The target is the S4 RNA-binding domain of tyrosine--tRNA ligase 1 from Pseudoalteromonas translucida.

Target sequence: INIAELLVKSELASSKRTARELINANAIKINGEAITDEHAQLDFPLFDRFWVMQRGKKQFRLIKL

Starting antibody Fv, numbered sequentially along each chain: VH: EVQLVQSGAEVKKPGSSVKVSCKASGGTFRNYRISWVRQAPGQGLEWMGGINLKYGYTHYAQKFQGRVTITADESTSTAYMELSSLRSEDTAVYYCARRSKGSSSDDSDIYSWGQGTLVTVSS VL: NFMLTQPHSVSESPGKTVTISCTRSSGDIDDYYVYWYQQRPGSAPTTVIYRDDQRPSGVPDRFSGSIDSSSNSASLTISGLKTEDEADYYCQSLDDETFGYVFGGGTKLTVL

Backbone model:
């Protein structure tokens, strides 16, 4: 799945353009790991169920599988 | 070890353009994120813009919007910054800087800088 | 947009400790990470602190970074000062309205 699409679906970003700009600015983490590529393969979900998405230091969203 | 080598110093007249090159060695050029930062004599660092080579996205500081164009050539592993309508206040050292590639958060920041290119704008 | 304000210069003796402040004018310093760069005379900048308080490989552990939310500032602390630490130091943070980088005005460190 595309990470820019996840950022928009989770409402951490208002658009795919904004999502890509945040990734380019090193402002995005998923499960504590920095995301440098919108096509990066995601590691295993936490507890087989969750991705914790983070924008900057204070904005978090939870994606339940 | 990644190295960034910039083109040589230039003397330009007001109203002309300058194009500074930044040739990268080491790593895979397509994965690079290149920023351009300038420093006027005796002044601080000023971000001009950047390019994400993988996505082809460019960003420009509002101050330079419409005057700066950042491009890259994968076949020569070279990024370019072109500044048009030059003024005397554009006299500065222009740096390219590469963010590390990699999957680690430790590698996603600006770590490598080119040697700088002095551009002097005078009549 | 916001500004990052640093003292113009600081000085201290070898072996002592110096702290360089970086104060954000509007918004919260703690919204995004702060980075610190060292620039020796005639040289390009190099990174000495990333993501508030992390050191790149090869940077001595006498360099440290911190955030103080109450003063809306970041700090670079250099302990055990050496003459080789004499340089200009810049802080930098993200402006997520423009997705650009804002640099502090720079601080000249003199080791006397």
């Amino acid at each position: 799945i595309n990470i820019a699409e996840l950022l928009v679906k989770s409402e951490l970003a208002s658009s795919k353009r904004t999502a890509r700009e945040l990734i380019n600015a090193n402002a995005i983490k998923i499960n504590g790991e920095a995301i440098t590529d919108e096509h990066a393969q995601l590691d295993f979900p936490l507890f087989d169920r969750f991705w914790v998405m983070q924008r900057g230091k204070k904005q978090f969203r939870l994606i339940k599988l | 070890e990644v190295q960034l080598v910039q083109s040589g110093a230039e003397v330009k007249k007001p109203g002309s353009s300058v194009k500074v090159s930044c040739k990268a060695s080491g790593g895979t050029f397509r994965n690079y994120r290149i920023s351009w930062v300038r420093q006027a004599p005796g002044q601080g660092l000023e971000w001009m813009g950047g390019i994400n080579l993988k996505y082809g996205y460019t960003h420009y500081a509002q101050k330079f919007q419409g005057r700066v164009t950042i491009t890259a050539d994968e076949s020569t592993s070279t990024a370019y910054m072109e500044l048009s309508s030059l003024r005397s206040e554009d006299t500065a050292v222009y740096y390219c800087a590469r963010r590390s590639k990699g999957s680690s958060s430790d590698d996603s920041d600006i770590y490598s800088w080119g040697q700088g290119t002095l551009v002097t704008v005078s009549s | 947009n916001f500004m990052l304000t640093q003292p113009h210069s600081v000085s201290e003796s070898p072996g002592k400790t110096v702290t360089i402040s970086c104060t954000r004018s509007s918004g919260d310093i703690d919204d995004y990470y702060v980075y610190w760069y060292q620039q020796r005379p005639g040289s390009a900048p190099t990174t000495v602190i990333y993501r508030d308080d992390q050191r790149p490989s090869g940077v001595p552990d006498r360099f440290s970074g911190s955030i103080d939310s109450s003063s809306n500032s970041a700090s670079l602390t250099i302990s055990g000062l050496k003459t080789e630490d004499e340089a200009d130091y810049y802080c930098q943070s993200l402006d997520d309205e423009t997705f650009g980088y804002v640099f502090g005005g720079g601080t000249k460190l003199t080791v006397l």

Every structure and effect on binding described here is predicted by computation, not measured.

Heavy Tyr55 to Asn, in CDR-H2, leaves predicted binding essentially unchanged. The tyrosine hydrogen-bonds to target Asp37 and the backbone of Glu38, and rests against Glu38, whereas the shorter asparagine makes no lasting contact. Nearby, heavy Tyr57 moves its hydrogen bond from target Arg20 to Glu21, which may offset the loss. The starting design remains the template, the best design so far, from which each mutant is made.

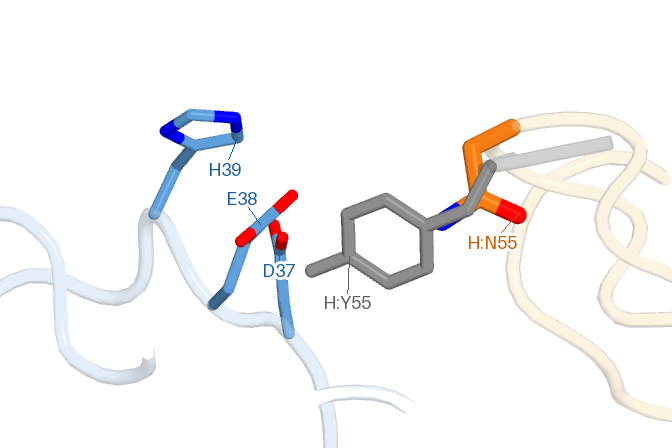
Heavy Tyr55 to Asn beside target Asp37, Glu38 and His39, with the old side chain gray, the new one orange and target residues blue. Only one of the repeated predictions is pictured each time, with dashes for its possible hydrogen bonds; the text follows the consensus of the predictions, so the two can differ.

Combining heavy Tyr55 to Asn with light Tyr33 to Glu and light Asp96 to Lys is computed to be unfavorable, and no reliable bound structure emerges. In the template, light Tyr33 contacts target Lys29 and Lys57, and light Asp96 forms a salt bridge with target Arg55. A lysine facing that arginine could be repelled, although neither light-chain change is tested alone.

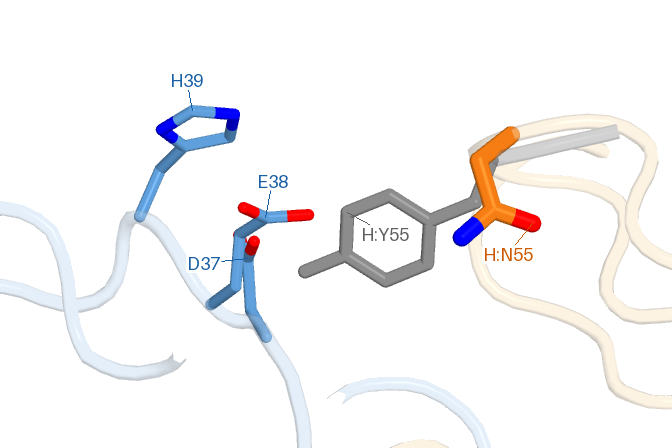
Heavy Tyr55 to Asn near target Asp37, Glu38 and His39, with the mutant overlaid on the template's pose.

With light Asp30 to Tyr, in CDR-L1, predicted binding is reduced. The aspartate pairs with target Lys57 and lies against Lys58. The mutant's placement is uncertain, but losing a negative charge beside these lysines is a plausible cause.

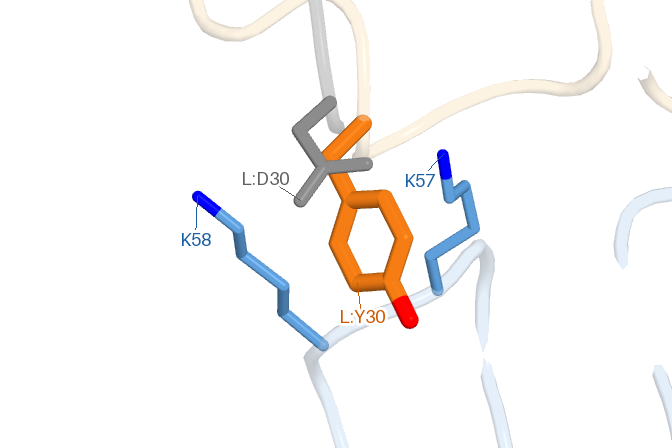
Light Asp30 to Tyr near target Lys57 and Lys58, with the mutant overlaid on the template's pose.

Heavy Arg33 to Val, in CDR-H1, greatly improves the modelled interface. Valine keeps the arginine's contact with target Asn24 but cannot make its hydrogen bond to Asn26. Elsewhere, heavy Tyr55 settles against target His39, and heavy Asn52 loses its packing with target Asn24. These small shifts do not explain so large a gain. The mutant becomes the template.

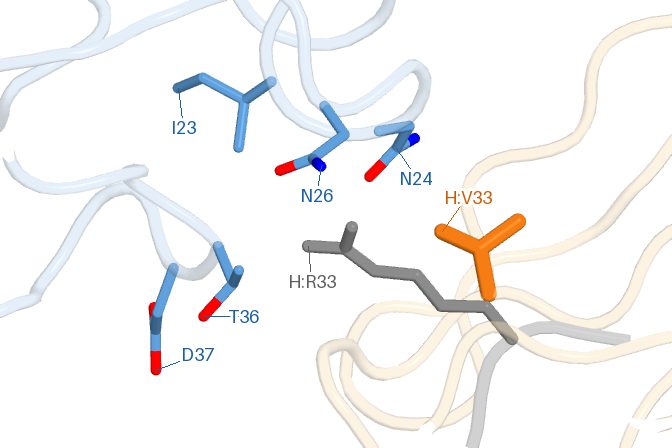
Heavy Arg33 to Val among target Ile23, Asn24, Asn26, Thr36 and Asp37.

When heavy His59 to Asn is paired with light Tyr101 to Val, the modelled interface deteriorates. In CDR-H2, the histidine both touches and hydrogen-bonds to target Glu21, while asparagine only touches it. In CDR-L3, the tyrosine grazes target Asn24 and Ala25, which the smaller valine does not consistently reach. Either loss could matter, and neither change is kept.

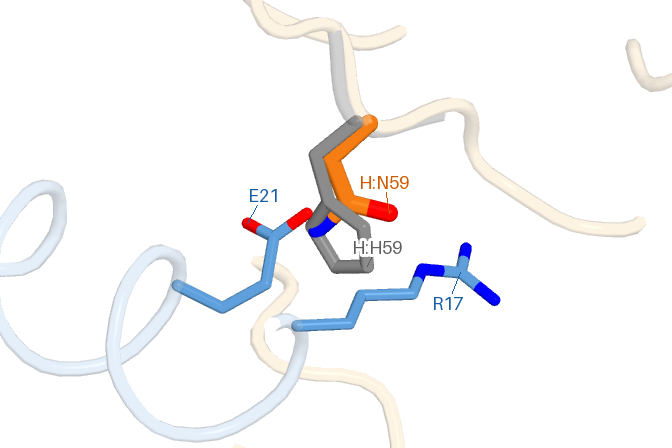
Heavy His59 to Asn beside target Arg17 and Glu21.

Heavy Tyr32 to Ser with light Phe99 to Ile is computed to be favorable. The serine, in CDR-H1, gives up the ring's contact with target Asp37. The isoleucine, in CDR-L3, stays against the target helix at Glu21 and Leu22 but no longer reaches Thr18, and light Asp96 gains a backbone hydrogen bond to target Arg55. A more compact hydrophobic residue may seat this loop better, though the credit cannot be divided. Both changes enter the template.

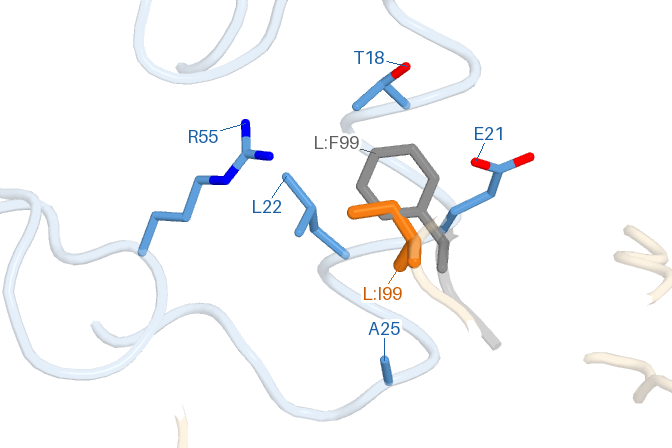
Light Phe99 to Ile with target Thr18, Glu21, Leu22, Ala25 and Arg55.

The reversion heavy Val33 to Arg is computed to be about neutral. Arginine keeps the contact with target Asn24, hydrogen-bonds to its backbone and to Asn26, and reaches Thr36. Heavy Tyr55 and Tyr57 also pick up target Glu38. Valine's earlier advantage does not recur, so the preference here may depend on the surrounding sequence. The template keeps valine.

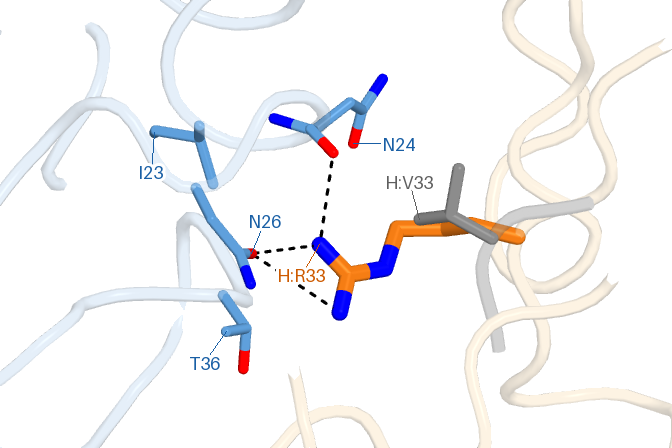
Heavy Val33 to Arg among target Ile23, Asn24, Asn26 and Thr36.

In a mutant carrying heavy Tyr57 to Met, light Asp30 to Thr and light Ile99 to Ser, predicted binding is sharply reduced. The complex cannot be modelled with confidence. The changes remove a ring lying on target Arg20, a charge paired with target Lys57 and a hydrophobic group against target Glu21 and Leu22, and any of these losses could contribute.

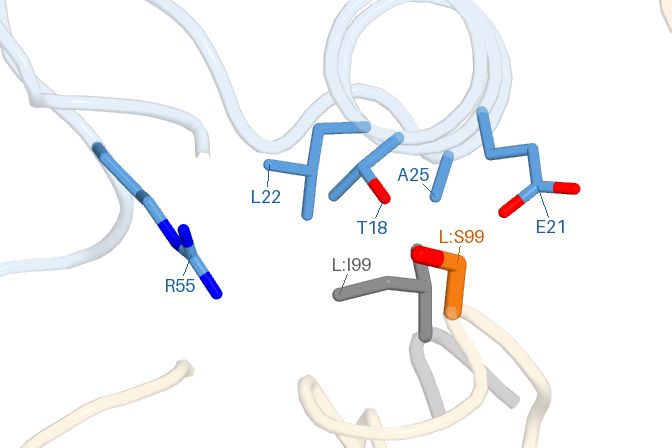
Light Ile99 to Ser with target Thr18, Glu21, Leu22, Ala25 and Arg55.

Heavy Tyr55 to Gln is computed to be strongly unfavorable. Glutamine preserves the hydrogen bond to target Asp37 but not the ring's packing against Asp37 and His39. Heavy Val33 also loses target Asn24, and light Asp96 loses its backbone hydrogen bond to target Arg55. Since asparagine is tolerated in the starting design, the ring is not always required; this template may simply depend on it more.

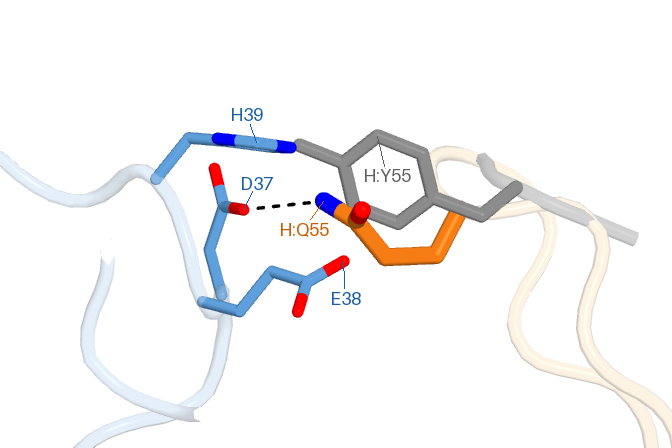
Heavy Tyr55 to Gln beside target Asp37, Glu38 and His39.

With heavy Tyr57 to Asp and light Asp30 to Trp, the modelled interface deteriorates badly. The new aspartate exchanges packing against target Arg20 for a hydrogen bond to Asn24. The tryptophan lies along target Lys57 and Lys58 and hydrogen-bonds to Lys57 through its own backbone, but the salt bridge is gone. The new contacts seem poor substitutes for the old, and the template stands.

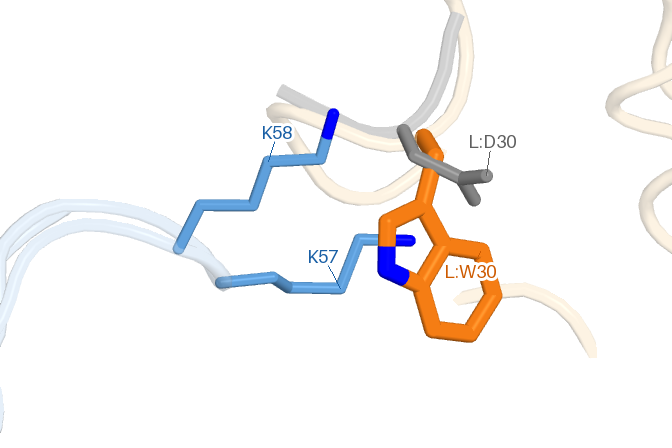
Light Asp30 to Trp beside target Lys57 and Lys58.

Together, heavy Val33 to Arg, heavy Tyr57 to Phe and light Tyr33 to Trp improve predicted binding. The arginine recovers its hydrogen bonds to target Asn24 and Asn26, and the phenylalanine touches target Asn24 as well as Arg20. In CDR-L1, tryptophan gives up the tyrosine's hydrogen bond to target Lys29 but spreads its larger ring over Ala27, Lys29 and Gly56 in addition to Lys57. Heavy Lys101 gains a salt bridge with target Asp37, and light Arg51 a hydrogen bond to the backbone of target Asn26. Arginine alone makes little difference, which points to the aromatic changes or to the combination. All three pass into the template.

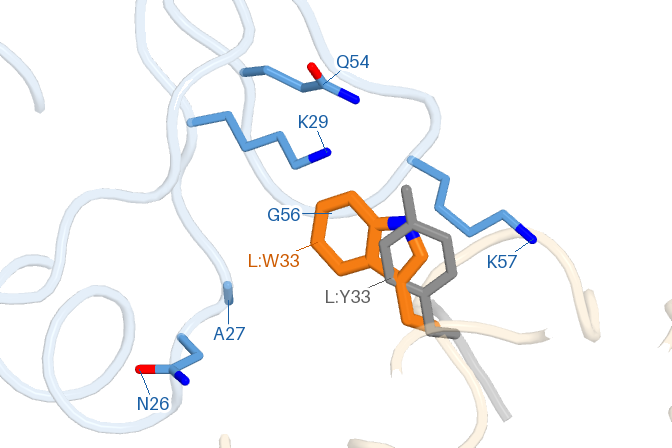
Light Tyr33 to Trp among target Asn26, Ala27, Lys29, Gln54, Gly56 and Lys57.

After light Asp31 to Ala, in CDR-L1, predicted binding is about the same. The backbone-to-backbone hydrogen bond with target Lys57 survives, while the salt bridge with Lys58 disappears. That bridge may be dispensable because light Asp28 pairs with the same lysine. The template retains aspartate.

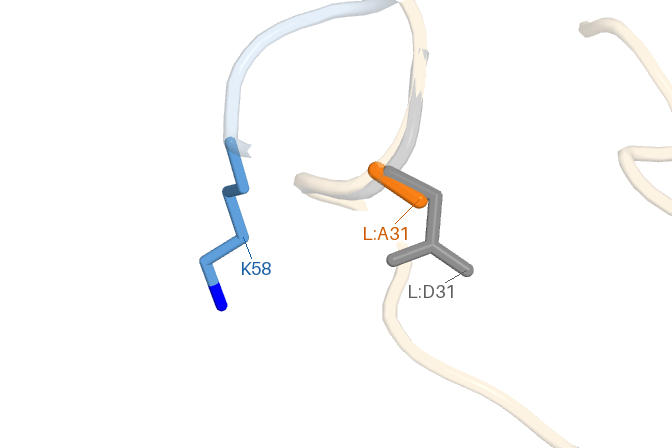
Light Asp31 to Ala beside target Lys58.

Heavy Tyr55 to Leu with light Trp33 to Tyr greatly reduces predicted binding. Leucine touches target Arg20, Ile23 and Glu38 but has no hydroxyl to hydrogen-bond with Asp37 and His39. Light Tyr33 regains its hydrogen bond to target Lys29 while covering less surface than tryptophan. The links from heavy Lys101 to target Asp37 and from light Arg51 to target Asn26 also vanish. The cost may arise at either site or both.

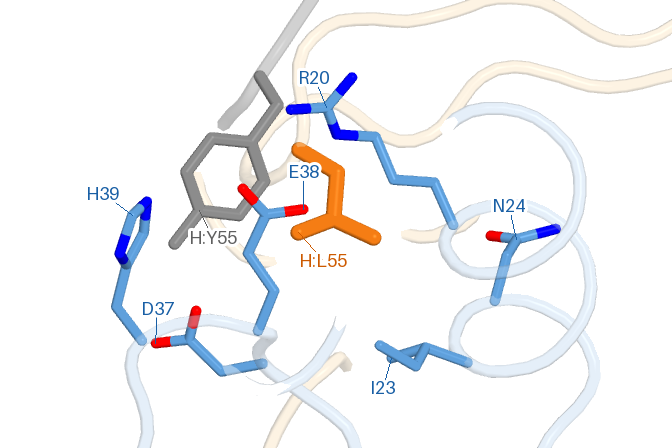
Heavy Tyr55 to Leu among target Arg20, Ile23, Asn24, Asp37, Glu38 and His39.

Heavy Ser108 to His, in CDR-H3, is computed to be unfavorable. Its backbone still hydrogen-bonds to target Asn26, and the ring adds contact with Thr36. However, heavy Lys101 loses its salt bridge with target Asp37, and heavy Tyr55 its hydrogen bond to target His39, suggesting that the added bulk disturbs nearby polar pairs. Serine stays.

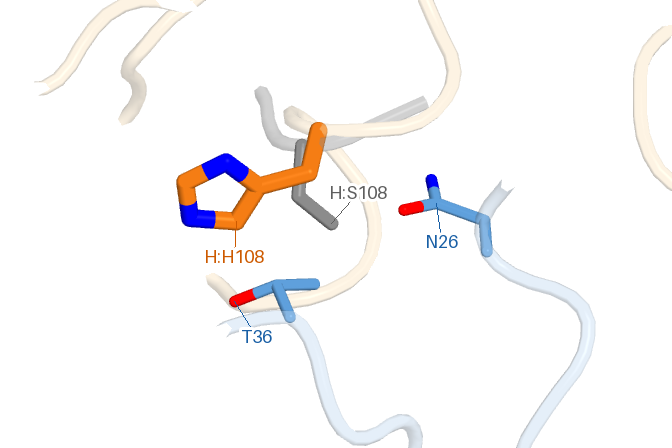
Heavy Ser108 to His beside target Asn26 and Thr36.

Light Asp28 to Glu, in CDR-L1, makes no appreciable difference to predicted binding. The longer side chain keeps the salt bridge with target Lys58 but no longer lies against it, so charge may count for more than exact fit here. The change is not carried forward.

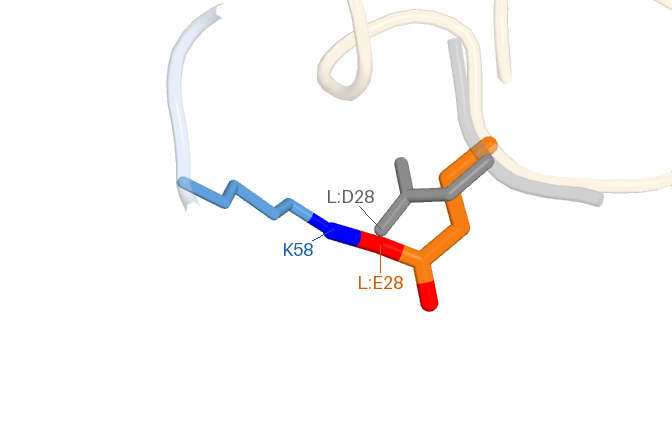
Light Asp28 to Glu beside target Lys58.

When heavy His59 to Asn accompanies heavy Lys101 to Arg, the modelled interface deteriorates severely, leaving no dependable structure to inspect. In the template, the histidine hydrogen-bonds to target Glu21 and the CDR-H3 lysine pairs with target Asp37. Arginine preserves the charge but alters its reach and shape. Both mutants containing heavy Asn59 fall behind their templates, which casts suspicion on that change without isolating it.

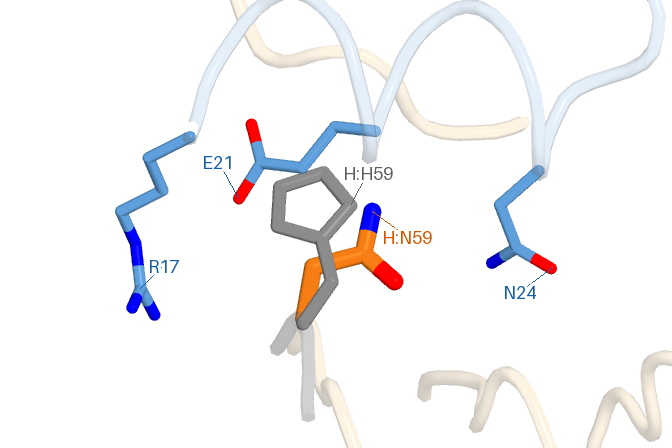
Heavy His59 to Asn near target Arg17, Glu21 and Asn24.

The best design overall is the current template, with a confidently modelled interface and predicted binding much improved over the start. It carries heavy Tyr32 to Ser, heavy Tyr57 to Phe, light Tyr33 to Trp and light Phe99 to Ile, with heavy position 33 back at arginine.

Its sequence: VH: EVQLVQSGAEVKKPGSSVKVSCKASGGTFRNSRISWVRQAPGQGLEWMGGINLKYGFTHYAQKFQGRVTITADESTSTAYMELSSLRSEDTAVYYCARRSKGSSSDDSDIYSWGQGTLVTVSS VL: NFMLTQPHSVSESPGKTVTISCTRSSGDIDDYWVYWYQQRPGSAPTTVIYRDDQRPSGVPDRFSGSIDSSSNSASLTISGLKTEDEADYYCQSLDDETIGYVFGGGTKLTVL

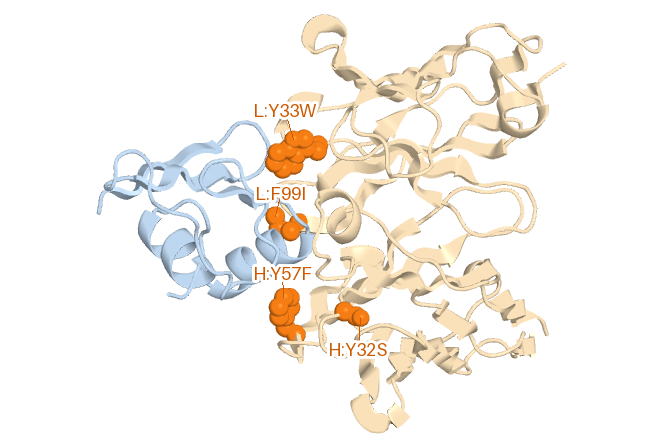
The whole final complex, with the target pale blue, the binder pale orange and the side chains that differ from the start as orange spheres.

Against this target, the predictions favor an acidic light-chain surface facing target Arg55, Lys57 and Lys58, supplied by light Asp96, Asp30, Asp52 and Asp28. Every mutant that replaces light Asp30 fares worse, whereas light position 28 accepts either acid and light Asp31 can give way to alanine. They also favor combinations that put a broad aromatic ring at light 33, over target Ala27 and Gly56, and a compact hydrophobic residue at light 99, against target Glu21 and Leu22.

On the heavy chain, the favored arrangement has Tyr55, Lys54 and Lys101 at the acidic target loop around Asp37, an aromatic residue at 57 against target Arg20, and His59 hydrogen-bonded to target Glu21. Heavy position 33 can meet target Asn24 with valine or arginine, depending on context. The predictions argue against glutamine at heavy 55, a bulky histidine at heavy 108 and loss of the charge at light 30. On the weaker evidence of combined changes, they also discourage a positive charge at light 96, a small polar residue at light 99 and asparagine at heavy 59.